Q: The target is the bacterial large ribosomal subunit protein uL24: MRTMKIKTGDRVEVLAGKDRGKSGKVIQTFPPERRVVVEGLGRLTRHLRARGNQKGQLVTFWRPVDVSNVALLCPKCGKKTRVGAKTLDTGKRVRVCKKCHETI

The starting antibody Fv, with each chain numbered sequentially, is: VH: EVKLVESGGGLVQPGGSLKLSCATSGFTFSSSMMYWVRQNSEKRLEWVAFIKYDGSRKFYADIVKGRFTISRDNAKNTLYLQMSRLKSEDTAMYYCTREPTVRIGDVLIPLGLIDWGQGTLVTVSA VL: DIQMTQTTSSLSASLGDRVTISCRASQDVGYQLNWYQQKPDGTVKLLIFYVSALQSGVPSRFSGSGSGTDYSLTISNLEQEDIATYFCQQGLRFPLTFGGGTKLEIL

A model of the two together, with the target as the first chain:
């Protein structure tokens, strides 16, 4: 299973769609599906069907977006970057910015 | 009609064990996300555990990790909570709850804890 | 962890009043904010899910609003059956967390 490198708390910029160029904090992740939810972005309204005597309702969600459509905003250099990884001498894996090469 | 009926609570000494059951009917259990939520004497609600509809994923509150095990038997439509090394702070009313989802693309989005049982009381005291 | 805060632990109001119960999250919970009613006998019911969507069988005098970190439950035209404790809850991520509850009493 491929590890998703974007984590909750990261700041990201959206790369495609109507929110392209906007940025925000990742507030939720779905690693198996490779989806993330970005704070304030990806609004989706869905009609839930009627049940029994209750009429159907419109419900608004934050649409999970494909992780390939976001780029990390590096907290060290501030640039849009791809996320690399390295293994420390302790065996711990850490993320690295592919533009400034600092640990994230 | 949806029914969730918890059982297996009781009085137990610190360090003891209990196994809670939740018998369910009136919905498709094998496609439902299931939870245990507890309420202490101060009336605070606290999530305890989650199990995915197929049992493939489980999550626990930090304060019960290593001591509690959530499980399900989809053939019997029953949810379980095995509790071990019980402490006085585990004293609470334990609720079995169900959360429906909606599929958006390939992601299942939870819609809230729609169904609650009546609870089963666990008292841990010397 | 996302902390949910209901600063008002109890409220008193008269029949027919409009009451508002507040809930604050320590961070943006998106639209994954739910409200539960616990009657004095201990029974718990989902009232509102995703901020403002009414669960089946919930009277229209209940409404929910808010976004980001600040959310409200409003009960208009208060009735005797509304005596209960009301809890907000975020469903955005584990651990799922609840507010401390607001007990509503009717004078």
């Amino acid at each position: 299973m491929r590890t998703m490198k974007i984590k909750t708390g990261d700041r990201v910029e959206v790369l495609a769609g109507k929110d392209r160029g906007k940025s925000g904090k990742v507030i939720q992740t779905f690693p198996p599906e490779r989806r993330v939810v970005v704070e304030g972005l990806g609004r989706l309204t869905r009609h839930l069907r009627a049940r029994g005597n209750q009429k159907g309702q419109l419900v608004t969600f934050w649409r999970p977006v494909d992780v390939s459509n976001v780029a990390l905003l590096c907290p060290k250099c501030g640039k849009k970057t791809r996320v690399g990884a390295k293994t420390l001498d302790t065996g711990k894996r850490v993320r690295v910015c592919k533009k400034c090469h600092e640990t994230i | 009609e949806v029914k969730l009926v918890e059982s297996g609570g009781g009085l137990v000494q610190p360090g003891g064990s209990l196994k809670l059951s939740c018998a369910t009917s009136g919905f498709t259990f094998s496609s439902s996300m299931m939870y245990w939520v507890r309420q202490n004497s101060e009336k605070r609600l606290e999530w305890v555990a989650f199990i995915k509809y197929d049992g493939s994923r489980k999550f626990y509150a930090d304060i019960v990790k290593g001591r509690f095990t959530i499980s399900r038997d989809n053939a019997k439509n029953t949810l379980y909570l095995q509790m071990s090394r019980l402490k006085s702070e585990d004293t609470a009313m334990y609720y079995c709850t169900r959360e429906p989802t909606v599929r958006i693309g390939d992601v299942l989005i939870p819609l809230g804890l729609i169904d609650w049982g009546q609870g089963t009381l666990v008292t841990v005291s010397a | 962890d996302i902390q949910m805060t209901q600063t008002t632990s109890s409220l008193s109001a008269s029949l027919g009043d409009r009451v508002t119960i507040s809930c604050r999250a320590s961070q943006d919970v998106g639209y994954q904010l739910n409200w539960y009613q616990q009657k004095p006998d201990g029974t718990v019911k989902l009232l509102i899910f995703y901020v403002s969507a009414l669960q089946s069988g919930v009277p229209s005098r209940f409404s929910g609003s808010g976004s980001g970190t600040d959310y409200s439950l409003t009960i208009s035209n208060l009735e005797q059956e509304d005596i209960a404790t009301y809890f907000c809850q975020q469903g955005l991520r584990f651990p799922l967390t609840f507010g401390g509850g607001t007990k509503l009493e009717i004078l």

A: All structures and binding effects discussed here are computed, and none has been measured.

Q: What does the first step, heavy Asp115Glu in CDR-H3, do?

A: It is predicted to be neutral. Neither acid holds a steady contact with the target, so the extra length seems to matter little. Elsewhere, light Phe49 gains contact with target Val59. The starting design remains the parent.

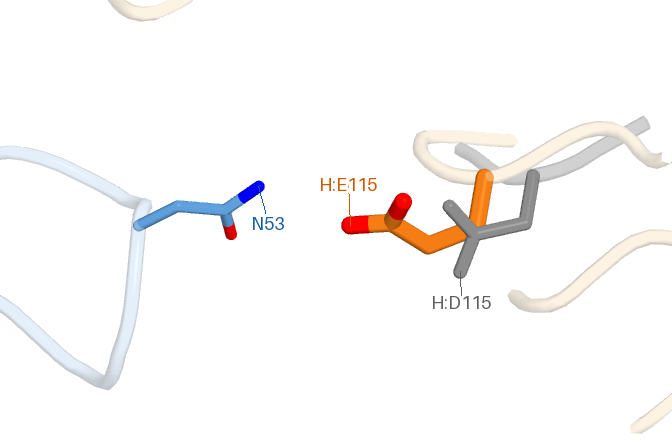
Heavy Asp115Glu near target Asn53, with the old side chain gray, the new one orange and target residues blue. These views use one predicted model apiece and draw its polar contacts as dashes; only those that persist from model to model count as bonds in the text.

Q: How about light Gly30Thr in CDR-L1?

A: Predicted binding is much weaker. The parent's glycine just grazes target Ile27 and Trp62, and the mutant cannot be placed reliably. There may be no room for a branched side chain, or the loop may need glycine's backbone freedom.

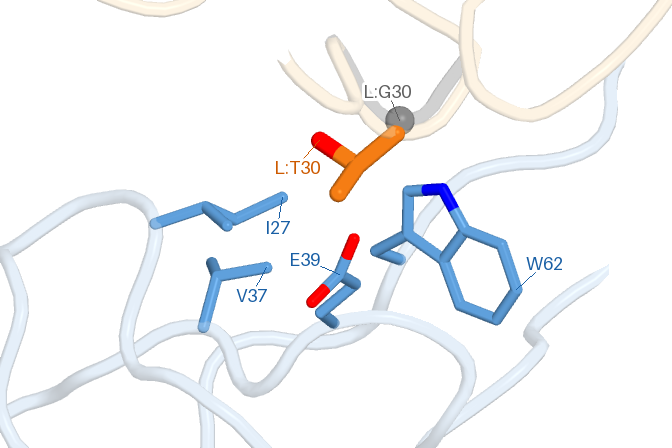
Light Gly30Thr laid onto the parent's pose, with target Ile27, Val37, Glu39 and Trp62.

Q: What happens with light Tyr50Phe in CDR-L2?

A: It comes out behind in the prediction. The tyrosine lies against target Val59 and Phe61, while the mutant's pose is uncertain. Only the hydroxyl is removed, so it presumably contributes something, but the contacts do not show what.

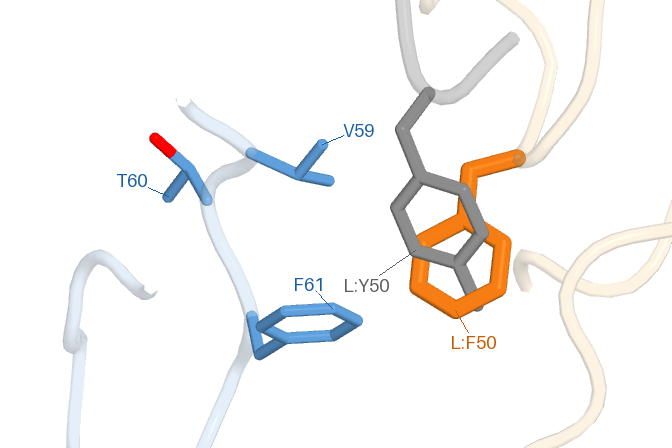
Light Tyr50Phe with target Val59, Thr60 and Phe61.

Q: And light Leu92Phe in CDR-L3?

A: Predicted affinity falls. The leucine rests against target Ile27 and Gln28, and its backbone hydrogen-bonds to Gln28. No dependable pose emerges with phenylalanine, whose rigid ring may fit this spot less well.

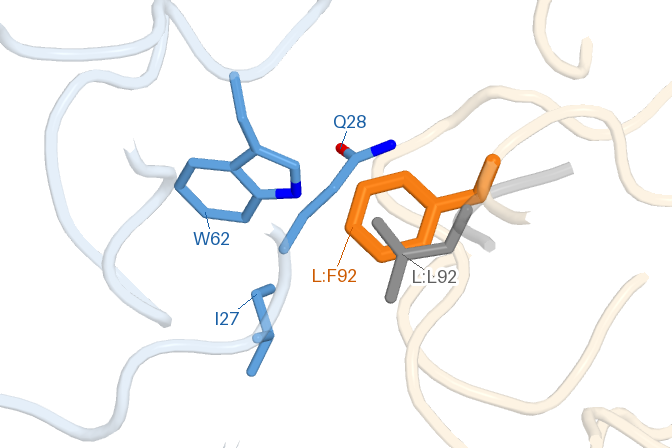
Light Leu92Phe with target Ile27, Gln28 and Trp62.

Q: Does light Leu54Gln in CDR-L2 change anything?

A: Predicted binding is about the same. Both residues hydrogen-bond to target Gln57 through the backbone, which likely explains why a polar side chain can replace a hydrophobic one. The parent keeps its leucine.

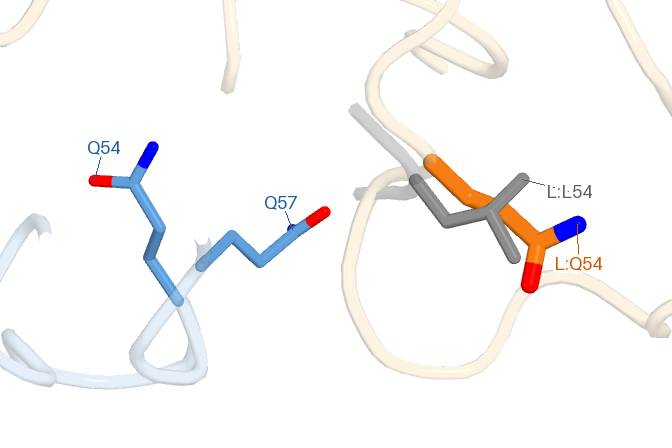
Light Leu54Gln with target Gln54 and Gln57.

Q: What about heavy Val107Trp in CDR-H3?

A: The mutation is predicted to be deleterious. Valine nestles among target Phe30, Glu33, Arg35 and Pro64. The tryptophan version has no trustworthy pose, and its large indole may be too bulky for that space.

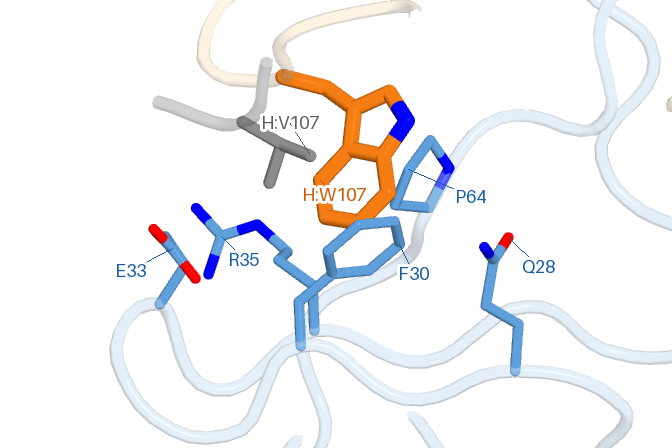
Heavy Val107Trp laid onto the parent's pose, with target Gln28, Phe30, Glu33, Arg35 and Pro64.

Q: How does light Ser56Gly in CDR-L2 fare?

A: Predicted binding is stronger, and this design becomes the parent. Serine sits against target Gln54, whereas glycine only brushes Asn53 and Gln54. Lighter contact does not explain the gain, though a more flexible backbone might settle more easily beside this target loop.

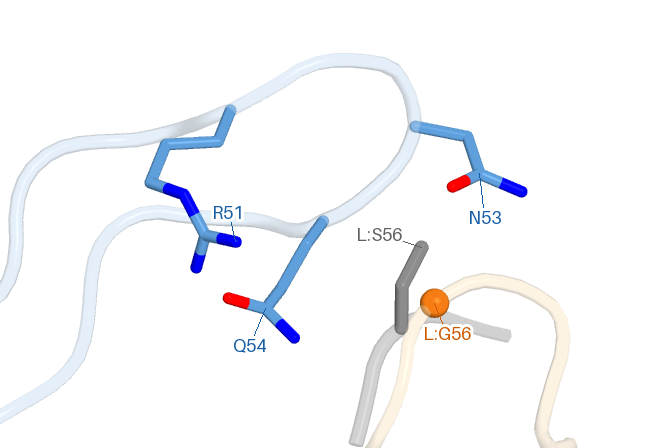
Light Ser56Gly with target Arg51, Asn53 and Gln54.

Q: With Gly56 in place, what does heavy Asp106Glu in CDR-H3 do?

A: Predicted affinity drops. In this parent the aspartate forms a salt bridge with target Arg63, while glutamate pairs with Arg35 instead. The charge is unchanged, so the longer, more flexible side chain may suit the site less well. The change of partner alone is a doubtful explanation, since aspartate also pairs with Arg35 in the starting design.

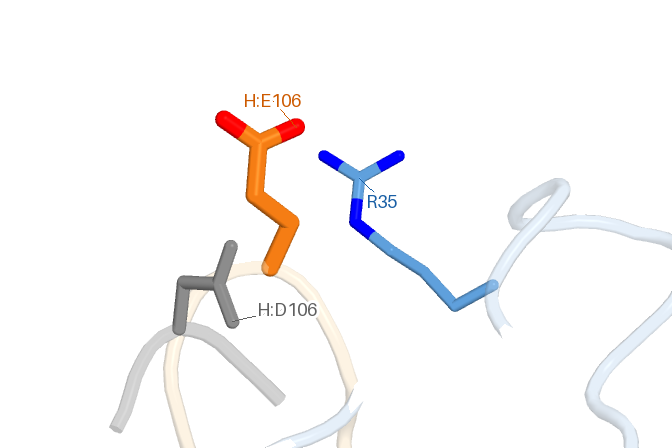
Heavy Asp106Glu with target Arg35, the parent laid onto the new pose.

Q: And heavy Val107Ala?

A: It comes out far behind in the prediction. Valine now leans on target Phe61 and Pro64, and with alanine the complex cannot be modelled with confidence. A lone methyl group probably leaves too much of that hydrophobic surface uncovered.

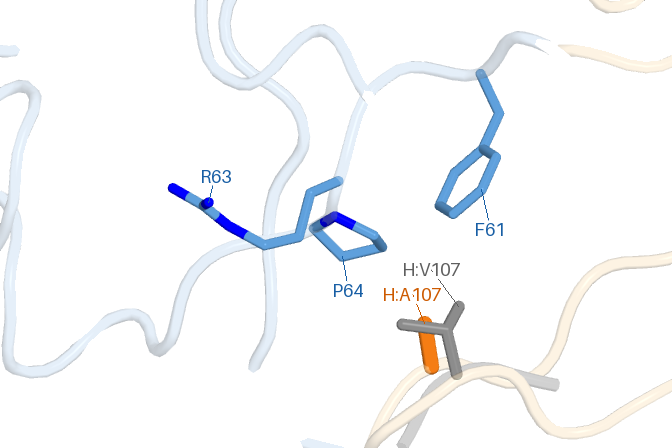
Heavy Val107Ala with target Phe61, Arg63 and Pro64.

Q: What is the effect of heavy Arg57Leu in CDR-H2?

A: The prediction is essentially unchanged. Arginine only skims target Pro32, and leucine makes no lasting contact. The position appears too peripheral for its charge to matter, and the arginine stays.

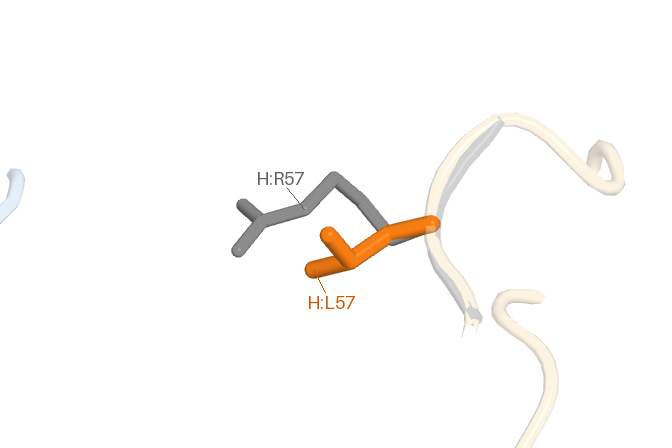
Heavy Arg57Leu, with the parent laid onto the new pose and no target residue close enough to draw.

Q: What about heavy Leu111Met in CDR-H3?

A: Predicted binding is weaker. Leucine lightly touches target Arg51, and methionine is similarly marginal against Gln54. Heavy Val107 gains contact with target Arg63, and light Ala53 with target Gln57, so the contacts do not account for the loss. The branched leucine may support the loop's shape better.

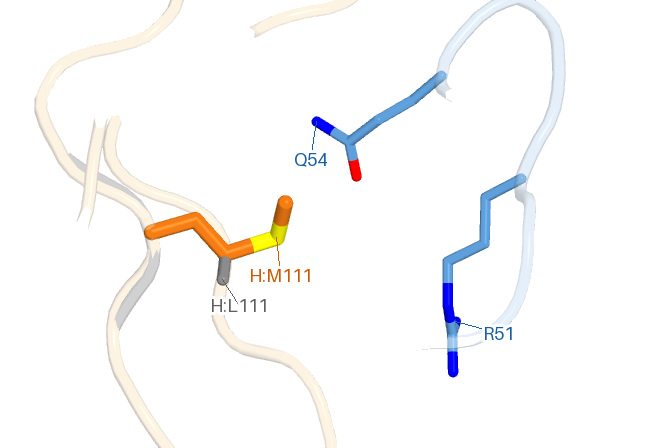
Heavy Leu111Met with target Arg51 and Gln54.

Q: How does heavy Val107Phe do?

A: It is predicted to be strongly deleterious. Valine's fit against target Phe61 and Pro64 gives way to an uncertain pose. With tryptophan, alanine and phenylalanine all behind in the prediction, the position seems to need a side chain close to valine in size and shape.

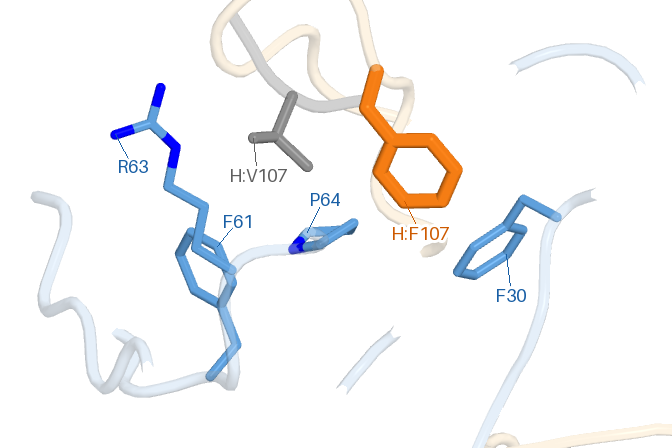
Heavy Val107Phe with target Phe30, Phe61, Arg63 and Pro64.

Q: What does heavy Pro100Trp in CDR-H3 do?

A: Predicted affinity rises sharply, making this the new parent. Proline has no steady target contact, but tryptophan spreads across target Leu48, Arg49 and Ala50. Its broad ring plausibly buries nonpolar surface that proline cannot reach.

The pose also shifts. Heavy Ile104 meets target Pro64, and heavy Ile114 meets target Ala50. An unfavorable approach between light Asp28 and target Glu39 disappears, although heavy Arg98 moves near the likewise positive target Arg51. Some of the gain may come from this rearrangement.

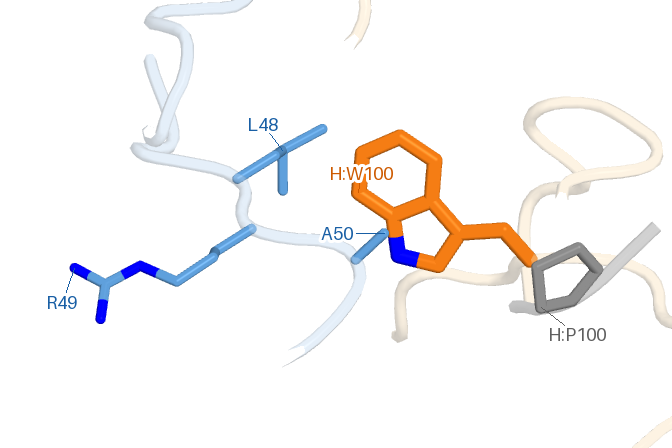
Heavy Pro100Trp with target Leu48, Arg49 and Ala50.

Q: And heavy Ile109Tyr in the same loop?

A: It comes out ahead in the prediction and is carried forward. Isoleucine contacts target Phe61. Tyrosine keeps that contact, adds Phe30, Val37 and Pro64, and hydrogen-bonds to the backbone of Trp62. A ring with a polar tip seems well matched to a hydrophobic patch bordered by exposed backbone.

Elsewhere, heavy Asp106 settles against target Arg35, light Phe49 against target Leu48, and light Leu92 against target Thr8.

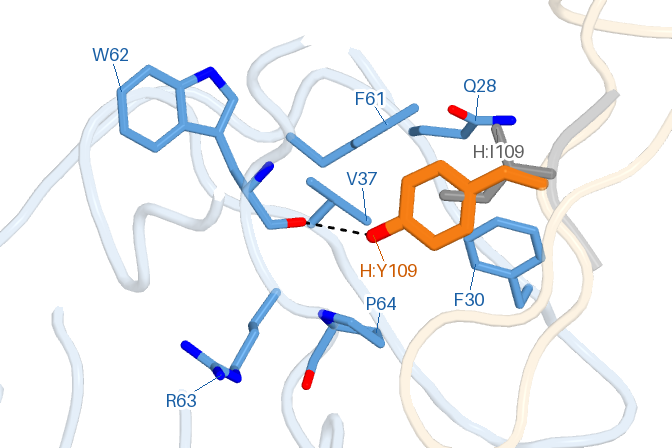
Heavy Ile109Tyr with target Gln28, Phe30, Val37, Phe61, Trp62, Arg63 and Pro64.

Q: What happens with heavy Trp100Leu?

A: Predicted binding is far weaker. Leucine keeps none of tryptophan's steady contacts with target Leu48, Arg49 and Ala50, and heavy Asp106 loses its packing against target Arg35. Neither leucine nor proline engages this stretch, suggesting that the indole's reach and flat face matter more than hydrophobicity alone. Tryptophan stays.

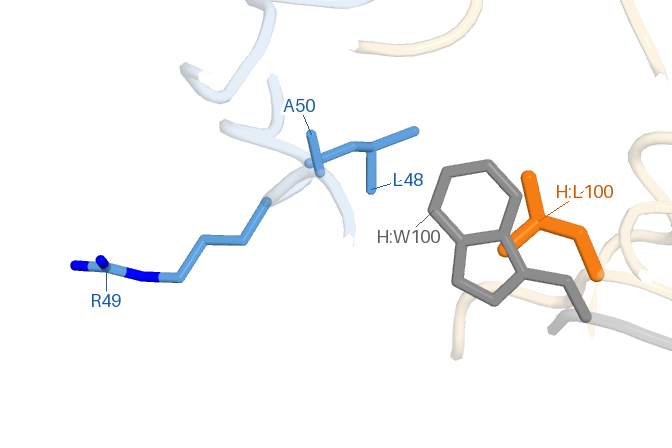
Heavy Trp100Leu with target Leu48, Arg49 and Ala50.

Q: And light Leu92Thr?

A: Predicted affinity falls. In this parent leucine touches target Thr8 and Gln28, while the shorter threonine retains only Thr8. Heavy Asp106 again loses packing against target Arg35, though heavy Arg57 gains contact with target Pro32. Together with the phenylalanine result, this suggests that a medium-sized aliphatic side chain fits best.

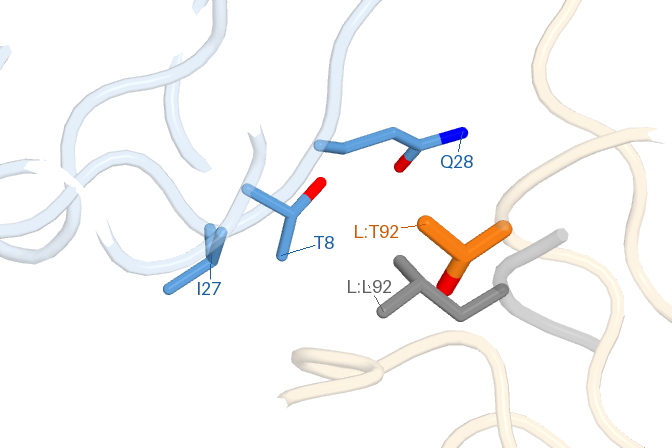
Light Leu92Thr with target Thr8, Ile27 and Gln28.

Q: Which design is best overall?

A: The one combining light Ser56Gly, heavy Pro100Trp and heavy Ile109Tyr. Its predicted binding is much stronger than the starting design's, and its interface is modelled with confidence.

Its sequence is: VH: EVKLVESGGGLVQPGGSLKLSCATSGFTFSSSMMYWVRQNSEKRLEWVAFIKYDGSRKFYADIVKGRFTISRDNAKNTLYLQMSRLKSEDTAMYYCTREWTVRIGDVLYPLGLIDWGQGTLVTVSA VL: DIQMTQTTSSLSASLGDRVTISCRASQDVGYQLNWYQQKPDGTVKLLIFYVSALQGGVPSRFSGSGSGTDYSLTISNLEQEDIATYFCQQGLRFPLTFGGGTKLEIL

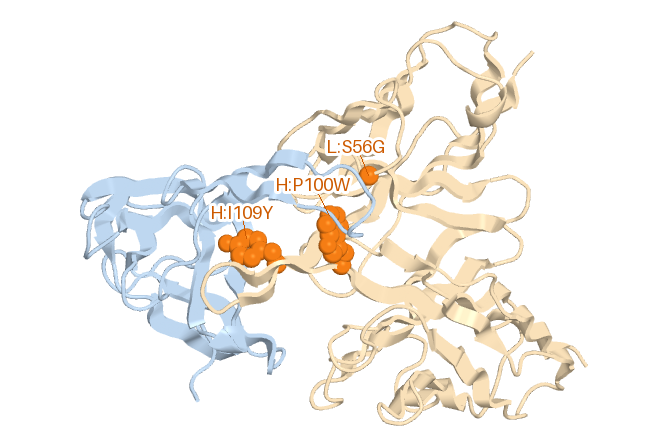
The final complex, with the target pale blue, the binder pale orange and the side chains that differ from the start as orange spheres.

Q: What does this target want from a binder?

A: The predictions favor a CDR-H3 that covers two hydrophobic areas. Target Leu48 to Ala50 takes a large aromatic, tryptophan, at heavy 100. The patch around target Phe30, Val37, Phe61 and Pro64 takes tyrosine at heavy 109, with its hydrogen bond to the target backbone, and a compact valine at heavy 107.

Acids complement the basic residues nearby. Heavy Asp106 pairs with target Arg35, and in the final model heavy Asp115 pairs with target Arg51 and light Asp28 with target Lys25.

In the light chain, the predictions favor tyrosine at 50 against target Val59 and Phe61, leucine at 92 against target Thr8 and Gln28, and glycine at 30 and 56. Light Gly56 ends up hydrogen-bonding to target Gln54 through its backbone. Light 54 and heavy 57 appear tolerant, though each is tested with only one mutation.

The changes to avoid, by these predictions, are aromatics or alanine at heavy 107, leucine or proline at heavy 100, threonine at light 30, and phenylalanine or threonine at light 92. Even conservative swaps, such as heavy Asp106Glu, heavy Leu111Met and light Tyr50Phe, weaken predicted binding.